Antibody variants against a Prochlorococcus DUF4332 domain-containing protein

The starting design is an antibody Fv that sits across helices and neighboring loops of a DUF4332 domain-containing protein from Prochlorococcus. Nothing here was measured in an experiment: structures and binding effects alike are computational predictions.

Target sequence: MNNKSLLKDLPKNFYQEEKILISNNIKTWDSLLSISDEEINHLIYGSLGSVRNLKRLKCIAYFICTLDIQLNEAALLMHSGLISNKAISRLTPQELVQKTGRFERILRTGRIPIIDLKKAHFLIEKAKKTLLDLPKSY

Starting design: VH: QVQLVQSGAEVKKPGASVKVSCKASGYTINRYGLHWVRQAPGQGLEWMGWIITFLGRTSYAQKVQGRVTMTADTSTSTAYMDLRSLRSDDTAVYYCARLSSDISMVVWGQGTTVTVSS VL: DIVMTQTPLSLSVTPGQPASISCKSSQSLQYSRRFTLLYWYLQKPGQPPQLLIQEVSNRFSGVPDRFSGSGSGTDFTLKISRVEAEDVGIYYCMQSLEDSYTFGQGTKVEIK

Folding the sequences together gives this model.
Amino acid sequence: MNNKSLLKDLPKNFYQEEKILISNNIKTWDSLLSISDEEINHLIYGSLGSVRNLKRLKCIAYFICTLDIQLNEAALLMHSGLISNKAISRLTPQELVQKTGRFERILRTGRIPIIDLKKAHFLIEKAKKTLLDLPKSY
Amino acid sequence: QVQLVQSGAEVKKPGASVKVSCKASGYTINRYGLHWVRQAPGQGLEWMGWIITFLGRTSYAQKVQGRVTMTADTSTSTAYMDLRSLRSDDTAVYYCARLSSDISMVVWGQGTTVTVSS
Amino acid sequence: DIVMTQTPLSLSVTPGQPASISCKSSQSLQYSRRFTLLYWYLQKPGQPPQLLIQEVSNRFSGVPDRFSGSGSGTDFTLKISRVEAEDVGIYYCMQSLEDSYTFGQGTKVEIK
Repeated sequence: MNNKSLLKDLPKNFYQEEKILISNNIKTWDSLLSISDEEINHLIYGSLGSVRNLKRLKCIAYFICTLDIQLNEAALLMHSGLISNKAISRLTPQELVQKTGRFERILRTGRIPIIDLKKAHFLIEKAKKTLLDLPKSY
Repeated sequence: QVQLVQSGAEVKKPGASVKVSCKASGYTINRYGLHWVRQAPGQGLEWMGWIITFLGRTSYAQKVQGRVTMTADTSTSTAYMDLRSLRSDDTAVYYCARLSSDISMVVWGQGTTVTVSS
Repeated sequence: DIVMTQTPLSLSVTPGQPASISCKSSQSLQYSRRFTLLYWYLQKPGQPPQLLIQEVSNRFSGVPDRFSGSGSGTDFTLKISRVEAEDVGIYYCMQSLEDSYTFGQGTKVEIK
């Protein structure tokens, strides 16, 4: 993955994790995605961050890098319980909108849904493609 | 309790190489970035580079790029800084240090004096 | 490389009086809305440097609250509200924004 989006301005509940990643020169989503679970344990040891939060950020990195989407969209997918492209690929656009829309209503944001039917169709097709296609670095 | 202990003073001629060691005790050397900083007599601090062994990453200051190699041996918990093609202006005290501010401990080695003279 | 310029290079202070050190960077040190990657170190005579201030204004553990940092963008200041004899040494600012870190020239603080 060569997604060049900078890993910065994370939600405030990831403050400690953002600090840890900066201090170790992990400043892009694709560089975070390359970090193993064992390396996550090394990064957290002796710090104020949490393994759970870094794993959540790694899930966000996975969606950003494989679906070419923004941080807020990737976070919404993760928080809606969609943790893989396989899970997304099994949904209809209507189901995806409903899952992400239900989470937004639970939070009582009052905002227009970030993921509409057109976006959902695109994400589902992209997710299916990532499960079947050759690496992009040809 | 956590310490960085460096190898002893070195005297070298111009054109030679020097390899300074930095042994960590009280924690694992490969866990965080380990930086190398030098200080010429009567001068300020100069960052030379860092290594994070578990990420397979190094970064070197432009001024020493091509002449320096930083490595680590996790089995002995020892990091090394190898500076080649020495010149008289490489005379300095060389420090290894953990400079990261998000851990419970920031620690510097005692320094290693390297003297380059003809 | 990002150039870090400190002023003054030397400062002589009466005990109990304030001191102020300026650090200017050749480009903004702001990484994100939350993080600006500017650090202050003190090197006491005969000792390795020690961390005082991280990320502009956050005192490192054990650093007395008479030390404070401020600033943004390219302009930063370290203040000592009341200088004590133990504060003698050379103060350095440092940036970690780029792959190559850089220090300022240092500011020597002495007691009159």

Binder residues carry the prefix H: or L: for the heavy or light chain, and unprefixed residues belong to the target. Numbering runs sequentially along each chain.

CDR-L1 makes the broadest contact. L:Y31 and L:F35 meet at target I22, while L:R33 and L:R34 form salt bridges with D9 and E18. CDR-L3 hydrogen-bonds to N25 and K27. CDR-H2 lies against N24, N25 and the helical residues E39, H42 and L43, and CDR-H1 reaches H42, L43 and Y45. Each mutant is compared with the baseline, the best design so far.

The first mutant is L:Y31->W + L:D99->Y. The tyrosine hydrogen-bonds to the L7 backbone and rests against K8, I22 and K27, while the CDR-L3 aspartate hydrogen-bonds to N25. Predicted affinity decreases. No reliable pose emerges, so the new contacts are unknown. Either larger ring could disrupt a hydrogen bond or crowd its neighbors.

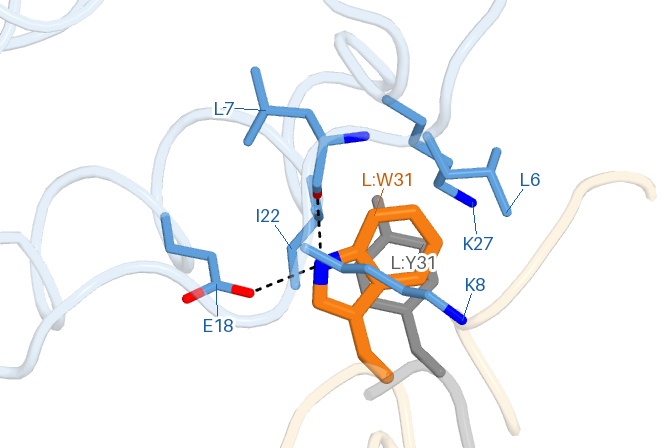
L:Y31->W near target L7, K8, I22 and K27, with the old side chain gray, the new one orange and target residues blue. Dashes in these pictures mark polar contacts in a single prediction; the description keeps to bonds found in a majority of the models.

In L:R34->K + L:F35->P, adjacent CDR-L1 residues change. The arginine pairs with E18, bonds to the L10 backbone and touches Y15, and the phenylalanine covers Y15, E18, K19 and I22. The result is a decrease in predicted affinity, with the pose uncertain. Proline removes a broad aromatic face and restricts the backbone, a plausible cause, although the lysine may also contribute.

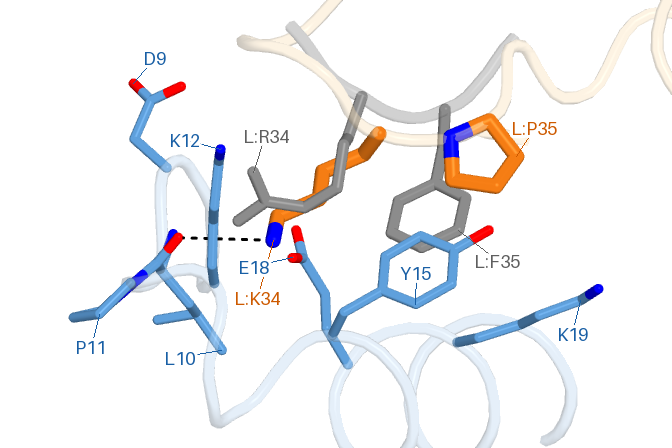
L:R34->K + L:F35->P with target L10, Y15, E18 and K19.

H:I52->G + H:F54->H alters CDR-H2, where the isoleucine contacts N24 and the phenylalanine lies on E39, H42 and L43. Predicted affinity falls, and the complex cannot be modelled with confidence. Both mutations reduce nonpolar surface, which may loosen the packing on this side.

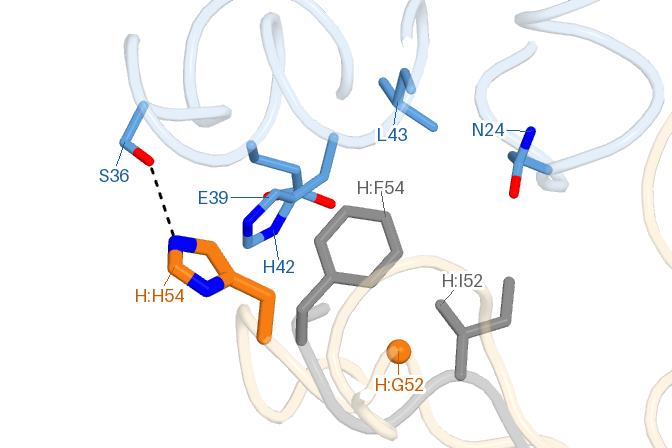
H:I52->G + H:F54->H with target N24, E39, H42 and L43.

H:L99->N replaces a CDR-H3 leucine that has no consistent contact with the target. Predicted affinity increases greatly, and the mutant becomes the baseline. The asparagine hydrogen-bonds to the S23 backbone, and the backbones of H:S101 and H:D102 gain bonds to N24 and S23, respectively. An amide probably suits the exposed backbone near the end of this helix and helps settle the loop against it. The gain comes although H:Y32 loses its bond to Y45, H:F54 leaves E39 and L:S32 leaves K8.

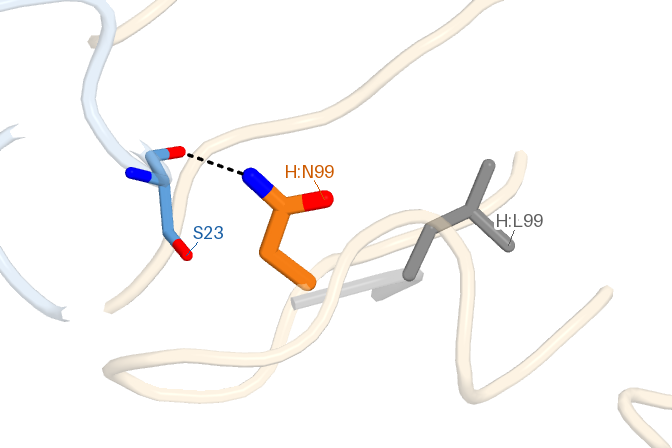
H:L99->N beside target S23.

L:S32->Q changes a CDR-L1 serine that now touches D9 and hydrogen-bonds to E18. Predicted affinity decreases sharply. There is no dependable pose to inspect, but since glutamine can also form hydrogen bonds, its extra length is the likelier problem.

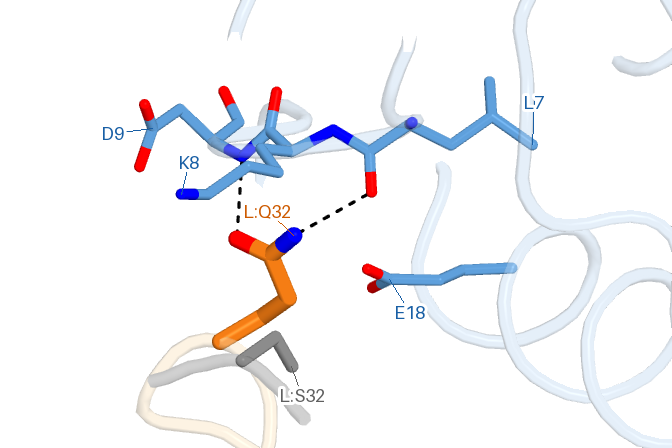
L:S32->Q with target L7, K8, D9 and E18.

H:I52->F + L:Y31->I replaces the isoleucine on N24 and the tyrosine that spans L7, K8, I22 and K27. A large decrease in predicted affinity follows, and the binder's placement is unresolved. Isoleucine has neither the ring nor the hydroxyl of L:Y31, and phenylalanine may be too bulky beside N24. The two effects cannot be separated.

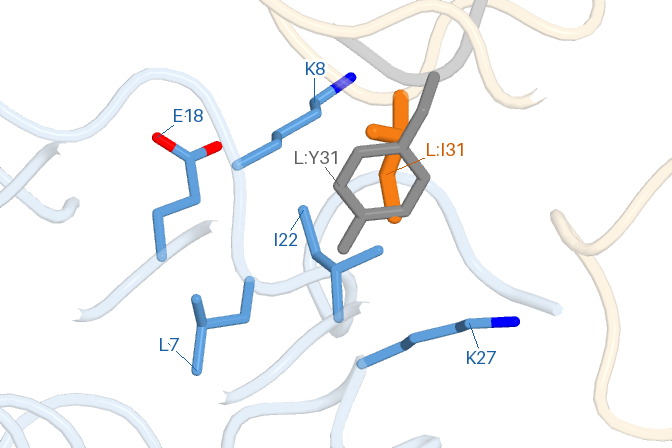
L:Y31->I with target L7, K8, I22 and K27.

H:S101->F + L:Y31->A changes the same tyrosine along with the CDR-H3 serine whose backbone bonds to N24. Predicted affinity drops steeply, again without a trustworthy structure. Alanine presumably gives up most of the tyrosine's packing, while a large ring could displace the CDR-H3 backbone.

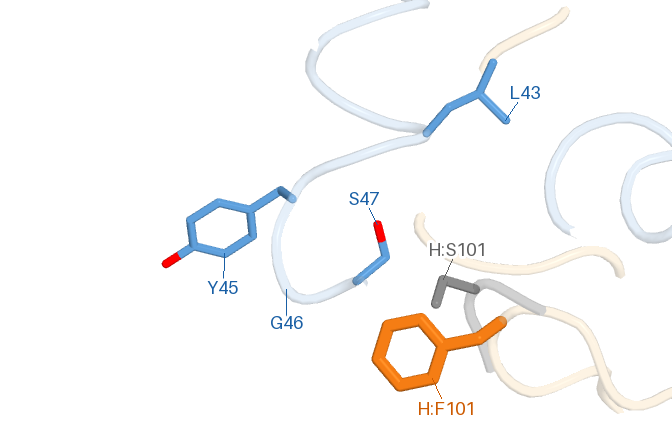
H:S101->F with target L43, Y45, G46 and S47.

H:S101->D + L:S32->R places charges at two serines, the first bonded to N24 and the second in contact with D9 and E18. Predicted affinity is far lower, and no clear pose forms. Although arginine complements those acidic residues in charge, this result and the earlier glutamine suggest little room at L:S32. The aspartate's share is unknown.

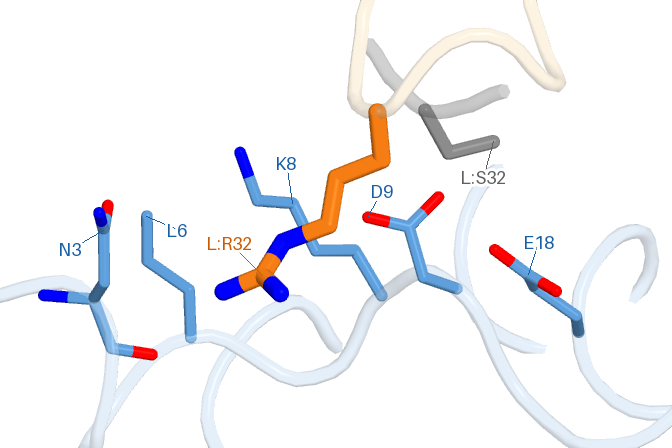
L:S32->R, laid onto the earlier design's pose, with target K8, D9 and E18.

In L:L37->F + L:E55->T, the original CDR-L1 leucine rests on I22, and the CDR-L2 glutamate only grazes K19. The pair decreases predicted affinity by a wide margin and leaves the geometry in doubt. Crowding around I22 is possible, but no contacts are available to explain the result.

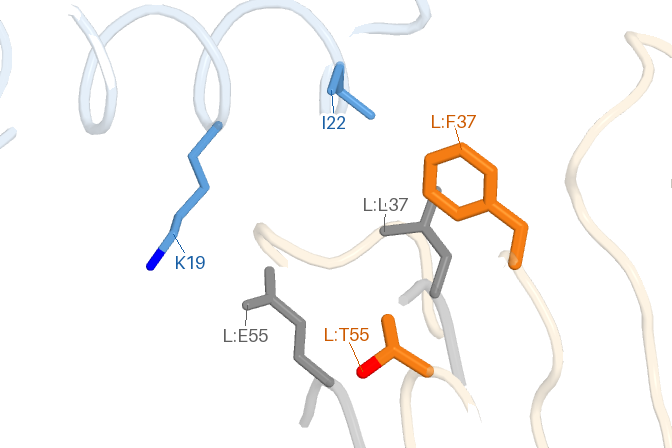
L:L37->F + L:E55->T with target K19 and I22.

H:S104->I + L:R34->E changes a CDR-H3 serine with no persistent contact and an arginine that, in this baseline, only leans on Y15. Predicted affinity increases, and both mutations join the baseline. The isoleucine reaches S23, the glutamate keeps the Y15 contact, and neighboring L:R33 gains a salt bridge with D9 and a hydrogen bond to its backbone. Added packing or a better-placed L:R33 could account for the gain, though neither mutation is tested alone.

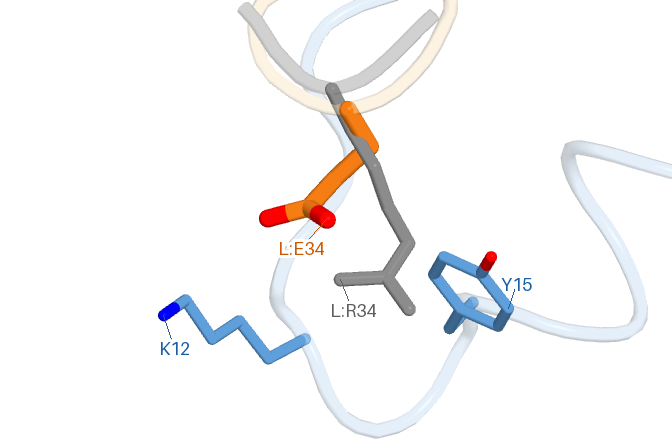
L:R34->E with target K12 and Y15.

L:Y31->E acts alone on the tyrosine, which bonds to the L7 backbone and lies against L7, K8, I22 and K27. Predicted affinity decreases greatly, with no credible pose. Despite the nearby lysines, a carboxylate apparently cannot replace the ring's packing, and it lacks a hydroxyl to donate to the backbone.

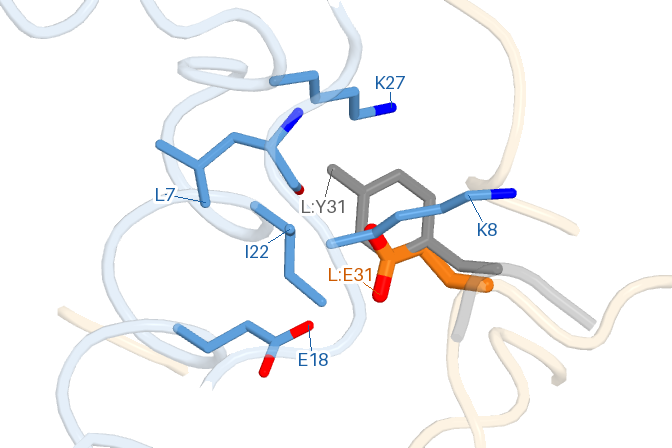
L:Y31->E with target L7, K8, E18, I22 and K27.

L:Y31->R + L:F35->L exchanges that tyrosine and the phenylalanine covering Y15, E18, K19 and I22. Predicted affinity goes down. The arginine bonds to the L7 and K27 backbones and touches I22 and K27, but no longer packs against L7 or K8. The leucine retains only E18 and K19. Contacts from L:S32 and L:R33 to D9 also thin out, and new interactions elsewhere with Q16, K19 and K27 do not compensate. The aromatic rings seem to supply coverage that these replacements cannot.

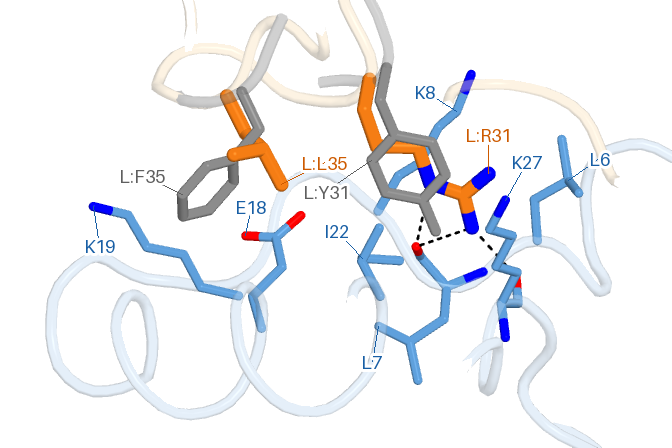
L:Y31->R + L:F35->L with target L7, K8, E18, K19, I22 and K27.

H:I52->Q + L:E55->W replaces the isoleucine against N24 and the glutamate now resting on K19. An increase in predicted affinity makes this the baseline. The glutamine hydrogen-bonds to the N24 backbone, and the tryptophan spans K19 and I22. H:D102 gains a salt bridge with K19 and L:D99 a bond to N25, while H:L55 leaves I26, L:S32 loses its bond to E18 and L:R33 its bond to the D9 backbone. Glutamine offers a side-chain hydrogen bond that the earlier glycine and phenylalanine could not, and the indole extends the cover over the helix. Either may underlie the gain.

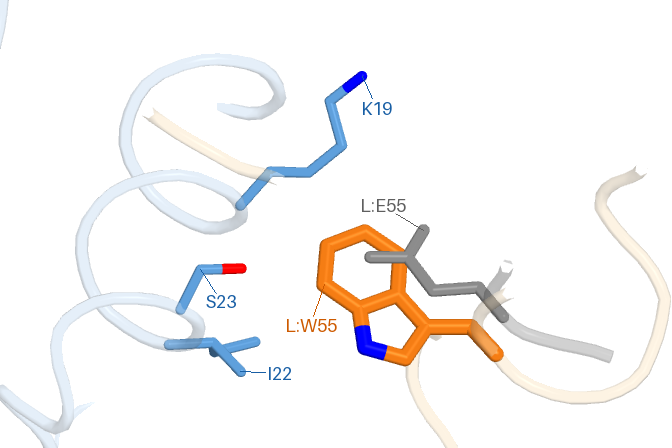
L:E55->W with target K19, I22 and S23.

H:R31->Y + H:I104->H changes the CDR-H1 arginine, which hydrogen-bonds to H42 and touches Y45, and the isoleucine on S23. Predicted affinity decreases. The tyrosine lies against H42 and Y45 without the hydrogen bond, and the histidine still meets S23. The missing bond may be responsible, as may a poorer fit of the more polar histidine.

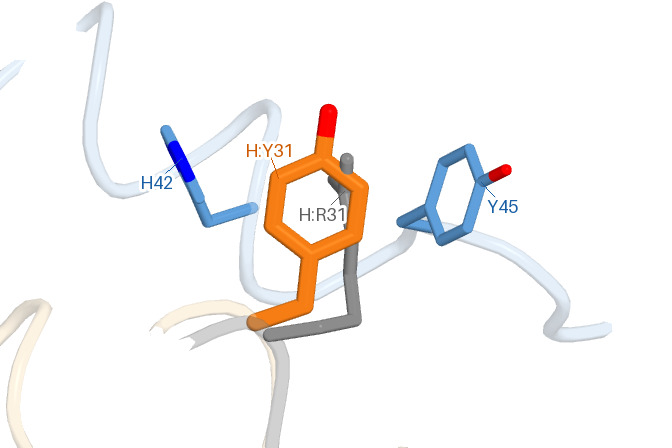
H:R31->Y with target H42 and Y45.

The best design overall carries H:I52->Q + H:L99->N + H:S104->I + L:R34->E + L:E55->W. Its predicted affinity is far above that of the start, and its interface is modelled with confidence.

Final design: VH: QVQLVQSGAEVKKPGASVKVSCKASGYTINRYGLHWVRQAPGQGLEWMGWIQTFLGRTSYAQKVQGRVTMTADTSTSTAYMDLRSLRSDDTAVYYCARNSSDIIMVVWGQGTTVTVSS VL: DIVMTQTPLSLSVTPGQPASISCKSSQSLQYSREFTLLYWYLQKPGQPPQLLIQWVSNRFSGVPDRFSGSGSGTDFTLKISRVEAEDVGIYYCMQSLEDSYTFGQGTKVEIK

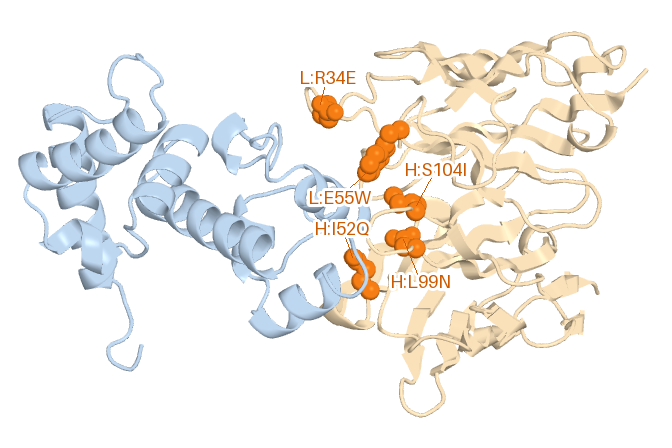
The whole final complex, with the target pale blue, the binder pale orange and side chains that differ from the start as orange spheres.

The predictions favor a binder that covers the target helix from Y15 to I22 with aromatic rings and meets the backbone at S23 and N24 with hydrogen bonds. L:Y31, L:F35 and L:W55 provide the rings, joined by L:L37 at I22, and the tyrosine also bonds to the flanking loops. The amide of H:N99 is the best-supported improvement, because it is tested alone. A second amide at H:Q52, aliphatic packing at H:I104, and L:E34 and L:W55 are favored only as members of pairs. Around this center, H:R31 and H:F54 hold the region around H42, while L:R33 and H:D102 pair with D9 and K19.

The predictions argue most directly against replacing L:Y31 or lengthening L:S32. Paired mutations also counsel against removing the rings of L:F35 and H:F54, enlarging L:L37 or H:S101, and giving up the hydrogen bond of H:R31. A nearby opposite charge on the target appears to be too little reason to replace a side chain that already fits.